# Fitting a minibinder to a four helix bundle

A phenylalanine on one helix of the target sits against a cluster of binder side chains, and it makes a good landmark for this site. The target is a four helix bundle protein from Gemmatimonadota, possibly a single domain of it, and the binder is a 94-residue minibinder. All structures and outcomes here come from a structural model, so they are plausible predictions that no experiment has checked.

Target sequence: MSAFERLDAWKVCHELVLALHRFIKSLPDSQQDDALICDVMRAAILATAKIARGSGTHHRRMFQRCVDLAAGQLGELGYHLMMAREFGVLPPEKWKEFDALRGRAVFYTFKLYISLGVSPDAGTSPDTEGEGVRDP

Starting binder: SEELDEEIDELLREASNASPEAKAKVRSSLQIYAGSVEDFDPAVLKEIAKALLALMSAGKSLSGNRDKVVAEFPPSDQPQARELFRFIAFKFRR

A model of the two together, with the target as the first chain:
Amino acid sequence: MSAFERLDAWKVCHELVLALHRFIKSLPDSQQDDALICDVMRAAILATAKIARGSGTHHRRMFQRCVDLAAGQLGELGYHLMMAREFGVLPPEKWKEFDALRGRAVFYTFKLYISLGVSPDAGTSPDTEGEGVRDP
Amino acid sequence: SEELDEEIDELLREASNASPEAKAKVRSSLQIYAGSVEDFDPAVLKEIAKALLALMSAGKSLSGNRDKVVAEFPPSDQPQARELFRFIAFKFRR
Repeated sequence: MSAFERLDAWKVCHELVLALHRFIKSLPDSQQDDALICDVMRAAILATAKIARGSGTHHRRMFQRCVDLAAGQLGELGYHLMMAREFGVLPPEKWKEFDALRGRAVFYTFKLYISLGVSPDAGTSPDTEGEGVRDP
Repeated sequence: SEELDEEIDELLREASNASPEAKAKVRSSLQIYAGSVEDFDPAVLKEIAKALLALMSAGKSLSGNRDKVVAEFPPSDQPQARELFRFIAFKFRR
């Protein structure tokens, strides 16, 4: 069993990917290759893959960064789901289902992100991530 | 649940100075948390949401005020209060 298979964040993201796949397979053939549907599936898979990639590193900070990128992919997935709904490909009940699963994925990704946090900055800096970038 | 949704609606009505965007994100965060956490205290959820909406309305730092807000809770509630505060703040950075 791979290390990522024990992570709740990965499990919830994986379940989302599987639920999306089942829905896509239920669509008429003409819609399964729709660009909006492909974007949805790709974003969900990339979020899941970012967590798996991070779990394979020996560096906790790099793992945490991969998990943060997974949260970003889940945000992008939210946009693609919204577009699929707006263009009539995603029924309202399915949009509610997938948005709820995405929300759970975000929450478990947040928990993993926090658990990988290093020593807290004792409030000395408002935002330490992305700091240290100097104007060239 | 319907009971939680009513409490959220009441809380958001009372936060008249909060932007619609802040209210929407807090609502979403509370619903996600309640659906993901088996053992939550609705009173903790309500009070943390009120505190965050107040901080955002005042333009105050969320991270800078977290410990002060959490410290106002009974010690047994502080872990959940801290987790929820951090989750909502995490969502607002997105």

That phenylalanine is the target's F107. At the start, binder helix 2 and the loop after it lie against F107 and G103, while binder helix 5 and the final residue cover a patch that includes the target's F110, Y113, A71 and D68. Each variant adds one mutation to the best design so far and is compared with it.

## 1. R94K

Q: The binder's last residue, R94, forms a salt bridge with target D68 and rests on A71. How does R94K affect predicted binding?

A: It is essentially unaltered. The lysine only grazes target D68 and G72, so the original salt bridge appears to contribute little. R94 stays.

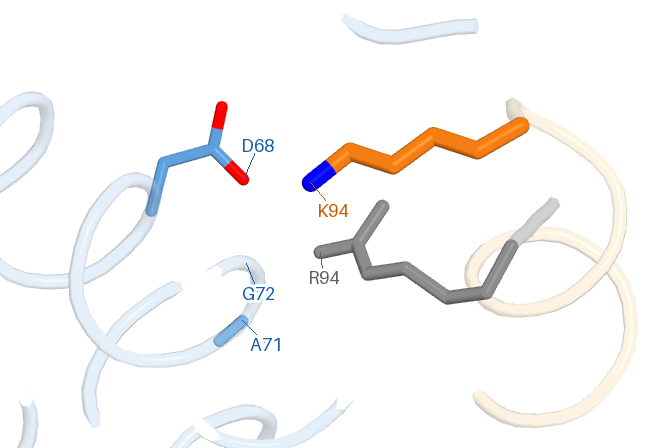
R94K beside target D68, A71 and G72, with the old side chain in gray, the new one in orange and target residues in blue. Only one of the repeated predictions is pictured each time, with dashes for its possible hydrogen bonds; the text counts only contacts that most of the models share.

## 2. I32L

Q: Binder I32, in helix 2, lies against target G103. Is I32L predicted to improve on the best design so far?

A: No, it is a large step backward, and the model cannot place the binder reliably. Leucine has the same atoms as isoleucine but branches farther from the backbone, a shape that may fit poorly against the target's helix.

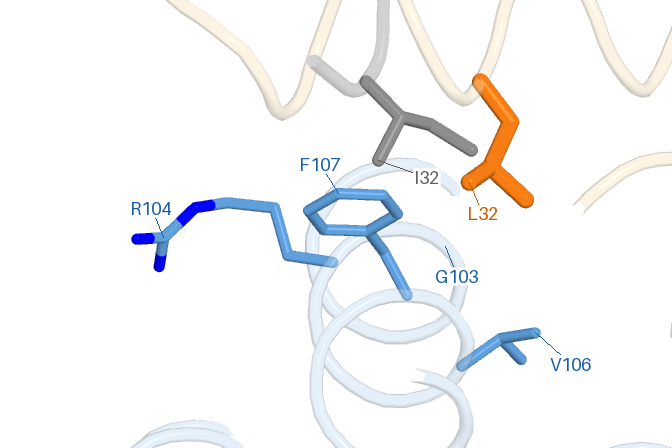
I32L with target G103, R104, V106 and F107.

## 3. R93K

Q: Binder R93, in helix 5, has no consistent contact with the target. True or false: R93K weakens predicted binding.

A: False; it barely shifts. Lysine keeps the positive charge and just brushes target G130, so there seems little to gain or lose.

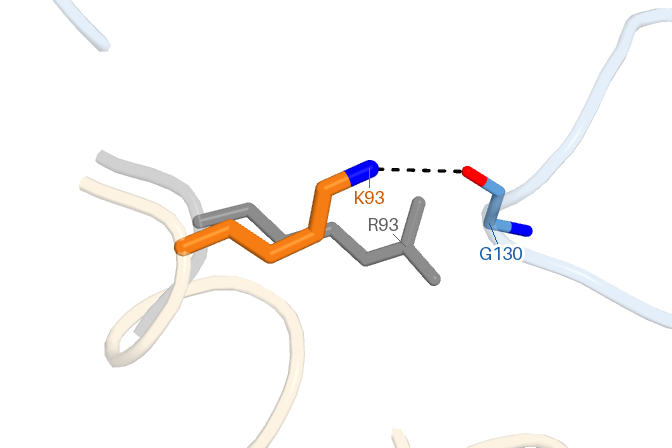
R93K near target G130, with the old binder overlaid on the new pose.

## 4. S63T

Q: Binder S63 sits in a loop, without a lasting target contact. Does S63T send predicted binding up, down or flat?

A: Flat. Threonine adds a methyl group and skims target D127 and T128, probably too lightly to matter.

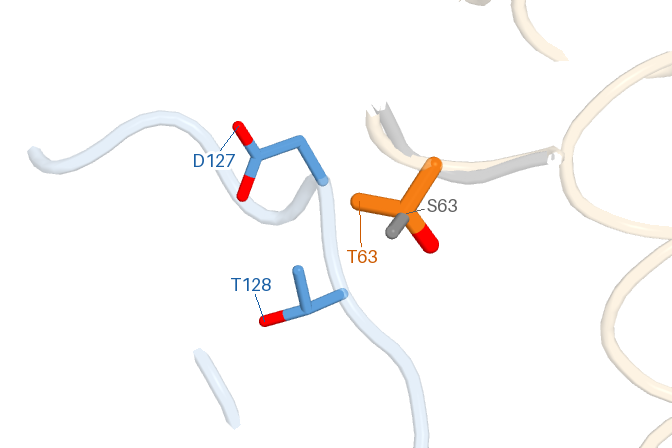
S63T near target D127 and T128, with the old binder overlaid on the new pose.

## 5. S63D

Q: S63D puts a negative charge on the same unengaged binder loop. What is the expected effect on binding?

A: Neutral. The aspartate finds no regular partner on the target either, and the serine stays.

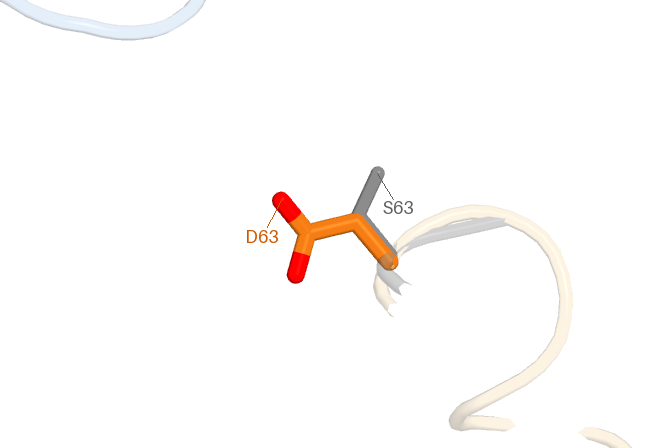
S63D, with the old binder overlaid on the new pose and no target residue near enough to draw.

## 6. Y33I

Q: Binder Y33, in helix 2, leans on target F107. Is Y33I a predicted improvement?

A: No, it is much worse. Isoleucine fails to hold any contact with the target. Being hydrophobic is apparently not enough here, and F107 probably needs the reach and broad face of an aromatic ring.

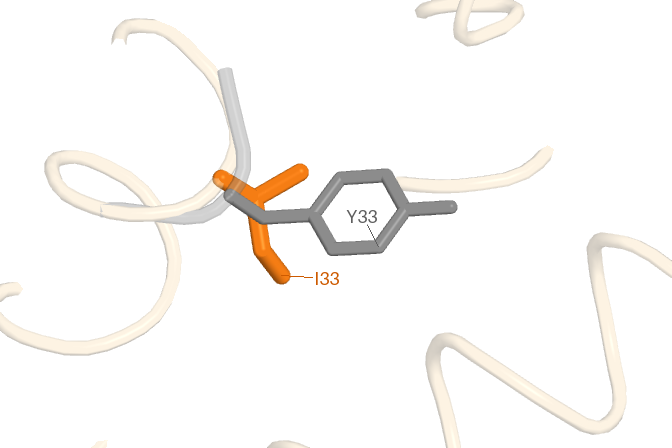
Y33I, with the old binder overlaid on the new pose and no target residue within drawing range.

## 7. K91D

Q: Binder K91, in helix 5, only glances off target V106. True or false: K91D makes a weaker binder in the model.

A: False; predicted binding hardly moves. The aspartate touches V106 just as faintly. Elsewhere, binder E83 gains a salt bridge with target K111, with no net benefit. The starting design is still the best so far.

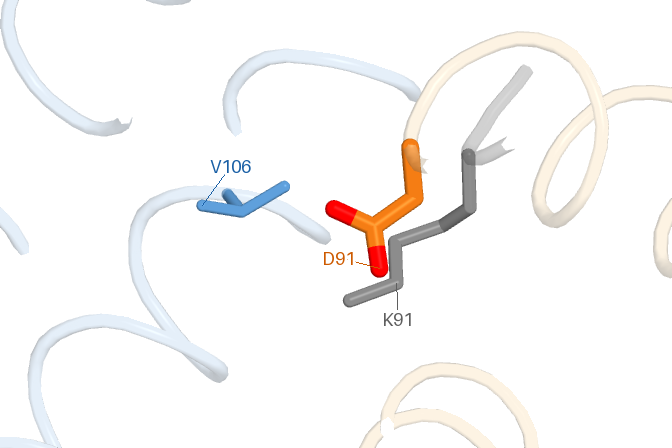
K91D next to target V106.

## 8. S36E

Q: Binder S36, in helix 2, sits against target F107. With S36E, is predicted binding up, down or flat?

A: Up. Glutamate keeps the F107 contact, lies along target R104, forms a salt bridge with it and hydrogen bonds to target Y108. The pose shifts too: binder I32 reaches F107, binder F90 meets target V106, and binder E83 pairs with target K111.

The likely advantage is a longer, flexible side chain whose carbons can cover the ring while its polar tip reaches the arginine. S36E is carried forward.

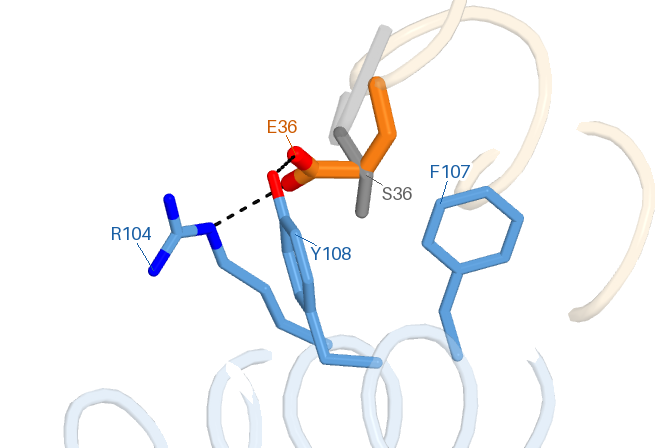
S36E with target R104, F107 and Y108.

## 9. Y33T

Q: In this new background, binder Y33 still rests on target F107. What does Y33T do to predicted binding?

A: It suffers badly, and no trustworthy pose emerges. Threonine keeps a hydroxyl but, like isoleucine, is shorter than tyrosine and has no ring. Together, the two variants suggest that the ring is what counts.

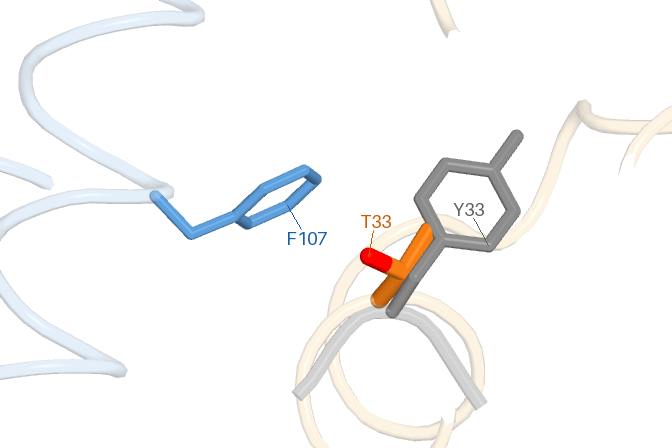
Y33T beside target F107.

## 10. E36Q

Q: Binder E36 contacts target R104 and F107, with a salt bridge to R104 and a hydrogen bond to Y108. Is E36Q expected to be an improvement?

A: No, the two are roughly equal. Glutamine still lies against R104 and F107, and hydrogen bonds to R104. The pose moves, separating binder I32 from F107 and binder F90 and K91 from target V106. Since a neutral side chain does about as well, length and a polar tip seem to matter more than charge. E36 stays.

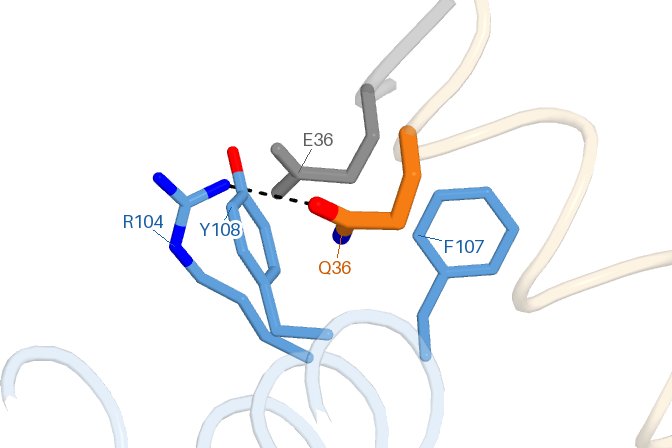
E36Q with target R104, F107 and Y108.

## 11. I32T

Q: Binder I32 now touches both G103 and F107 on the target. True or false: I32T lowers predicted affinity.

A: False; it is about the same. Threonine gives up G103 but holds on to F107. Like isoleucine, and unlike leucine, it branches at the first side-chain carbon, which may be the shape this spot prefers. I32 is retained.

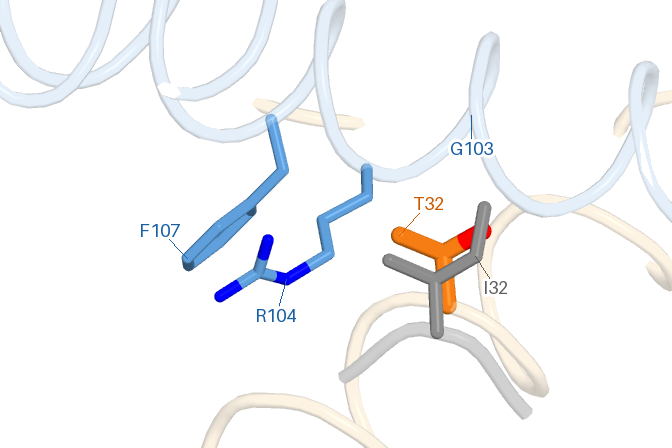
I32T with target G103, R104 and F107.

## 12. R86L

Q: Binder R86, in helix 5, lies across target F110 and I114. Up, down or flat: where does R86L take predicted binding?

A: Up. Leucine keeps F110 and lets go of I114. As the pose adjusts, binder R93 gains a salt bridge with target D68 and a hydrogen bond to target Y113. Binder E36 loses its bond to target Y108, and binder F90 leaves target V106.

A compact hydrocarbon plausibly suits F110 better than a long, charged arginine, though the new R93 contacts may also contribute. The best design so far is now S36E+R86L.

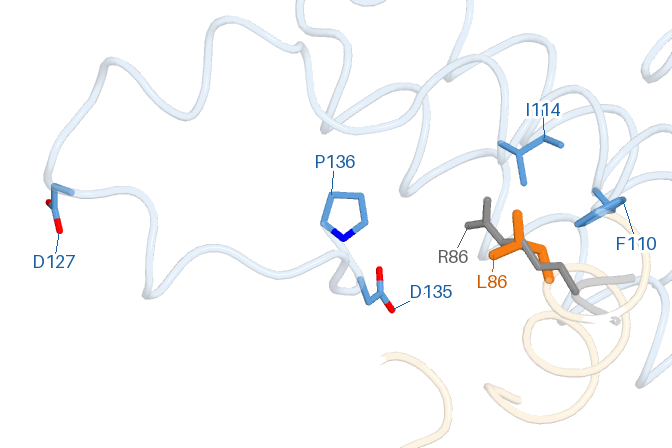
R86L with nearby target residues, including F110 and I114.

## 13. E36Y

Q: Binder E36 still lies against target R104 and F107 and keeps its salt bridge to R104. How does predicted binding respond to E36Y?

A: It suffers greatly. Tyrosine touches both residues but makes no polar bond to R104. The pose shifts, binder R93 loses its hydrogen bond to target Y113, and binder K91 moves away from the like charge of target R102. Glutamine shows that the salt bridge is dispensable, so the likelier problem is a bulky, rigid ring that cannot offer R104 a polar partner.

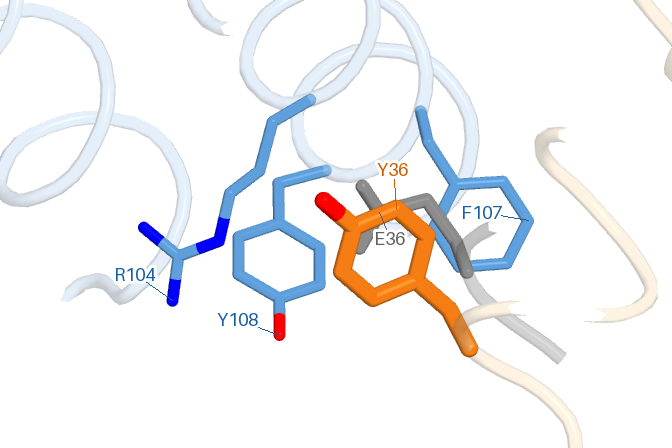
E36Y with target R104, F107 and Y108.

## 14. I32L in a new background

Q: In S36E+R86L, binder I32 rests on target G103. Is I32L predicted to be an improvement here?

A: No, it is a step backward. Leucine does contact G103, but the binder moves. Its R93 loses target D68 and Y113, and its K91 leaves target R102. Meanwhile, binder S63 and R66 pick up target D121, with R66 also bonding to target S119. These gains do not rescue the variant, and leucine's branching again looks like a poor fit.

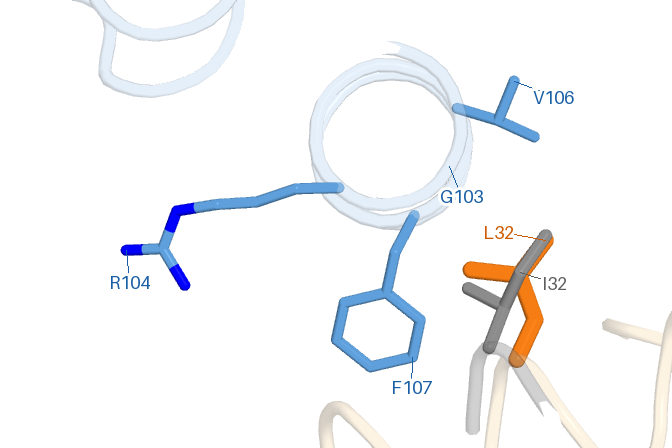
I32L in the S36E+R86L background, with target G103, R104, V106 and F107.

## 15. I32D

Q: I32D replaces the same binder isoleucine, against target G103, with an acid. True or false: predicted binding weakens.

A: True. Aspartate scarcely reaches G103, and the pose shifts, drawing binder K91 away from target R102. Glycine has no side chain to pair with a charge, and aspartate also lacks the early branch shared by isoleucine and threonine. Either could explain the loss.

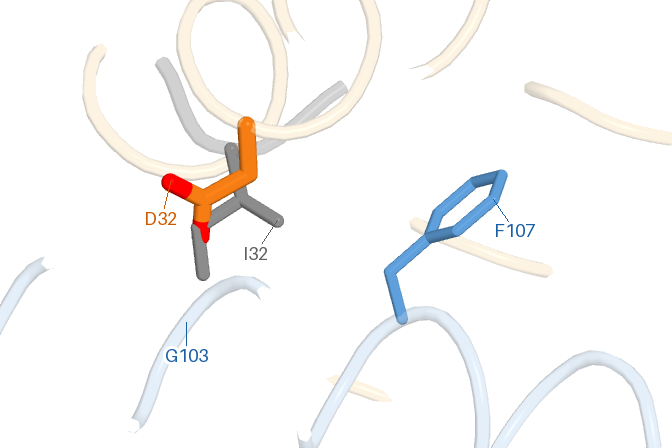
I32D with target G103 and F107.

## 16. R94Q

Q: Binder R94 now rests on target A71 only, while binder R93 pairs with target D68. Is predicted binding up, down or flat with R94Q?

A: Flat. Glutamine keeps A71 and hydrogen bonds to the backbone of target G72. The pose shifts so that binder S63 and R66 meet target D121, R66 through a salt bridge. The additions bring no clear gain, and R94 stays.

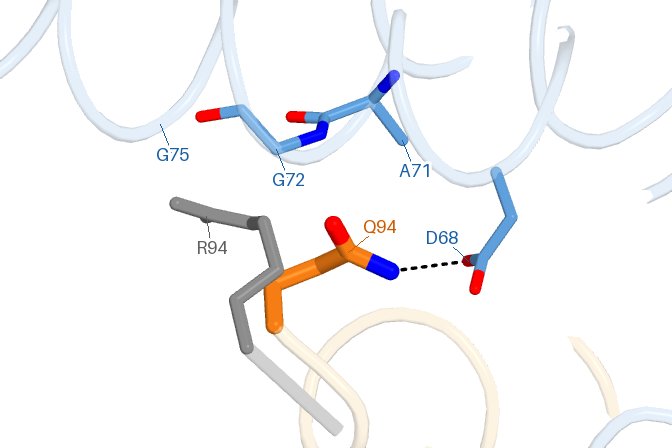
R94Q with target D68, A71, G72 and G75.

## 17. F90E

Q: Binder F90, in helix 5, nestles among target A71, T109, F110 and Y113. What is the predicted effect of F90E?

A: Strongly unfavourable, with the model unable to settle on a dependable complex. The mutation removes a large ring from a mostly nonpolar patch and probably forces a charge into a place with nothing to balance it.

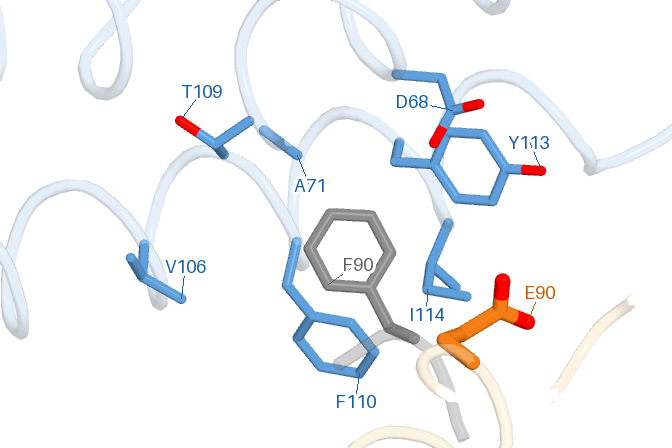
F90E with surrounding target residues, including A71, T109, F110 and Y113.

## 18. R94H

Q: Binder R94 has target A71 as its contact. Is R94H predicted to improve on the best design so far?

A: Yes. Histidine hydrogen bonds to target D68 and sits against D68, A71 and G72. In the shifted pose, binder S63 meets target D121, and binder R66 forms a salt bridge with D121 and a hydrogen bond to target S119. Binder R93 loses its bond to target Y113.

R94Q makes similar D121 contacts without improving, so the likelier cause is histidine itself. Its compact ring can cover small residues while bonding to D68, a combination that lysine and glutamine do not achieve. R94H is kept.

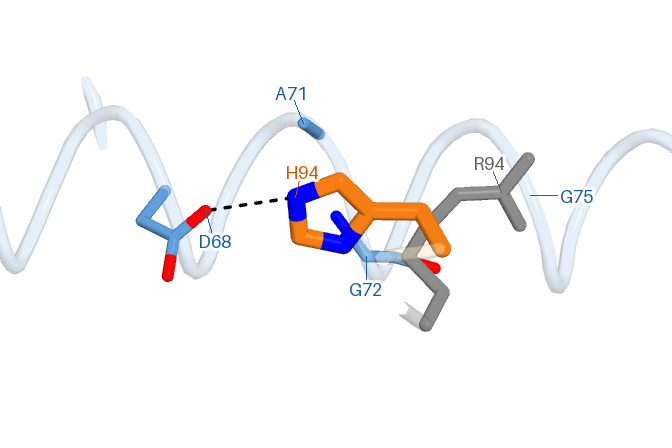
R94H with target D68, A71, G72 and G75.

## 19. A49G

Q: Binder A49, in helix 3, makes no sustained contact with the target. True or false: A49G weakens modelled binding.

A: False; it barely changes. Glycine is equally out of contact. It tends to loosen helices, but no cost to predicted binding shows here. A49 stays.

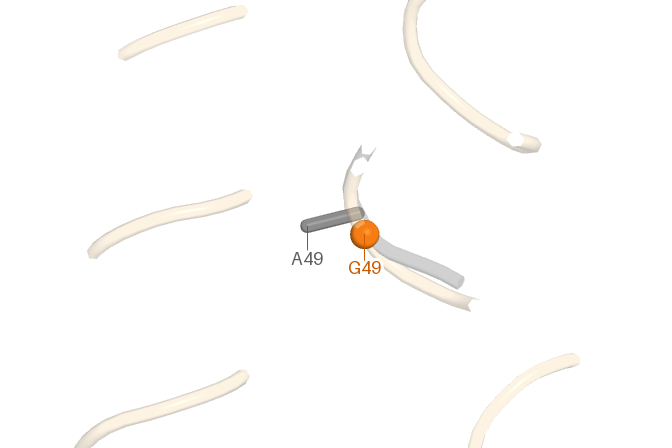
A49G, with no target residue close enough to draw.

## What this target wants

The best design overall is S36E+R86L+R94H. Its predicted binding is far better than that of the start, and the model is confident in its interface.

Final binder: SEELDEEIDELLREASNASPEAKAKVRSSLQIYAGEVEDFDPAVLKEIAKALLALMSAGKSLSGNRDKVVAEFPPSDQPQARELFLFIAFKFRH

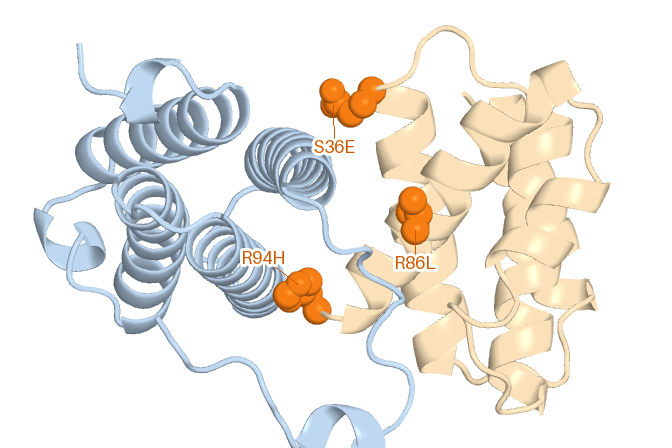
The final complex, with the target in pale blue, the binder in pale orange and the mutated side chains as orange spheres.

The predictions favor aromatic cover for the target's hydrophobic surface. Binder Y33 lies on target F107, and binder F90 sits among target A71, T109, F110 and Y113. Binder V37 and F87 add to this core, though neither is varied here. At binder position 86, leucine is preferred to arginine against target F110.

Around that core, the model rewards particular shapes. Binder position 32, by target G103, favors an early-branching side chain, isoleucine or threonine. Position 36 favors a long, flexible polar one, glutamate or glutamine, that spans target F107 and R104. Position 94 does best with histidine against target D68, A71 and G72. Salt bridges from binder R66, E83 and R93 to target D121, K111 and D68 line the edge, although a new salt bridge does not reliably improve predicted binding. The mutations tried at binder positions 49, 63, 91 and 93 make little difference.

The predictions argue against isoleucine or threonine in place of binder Y33, an acid in place of F90, leucine or aspartate at position 32, and a bulky tyrosine at position 36.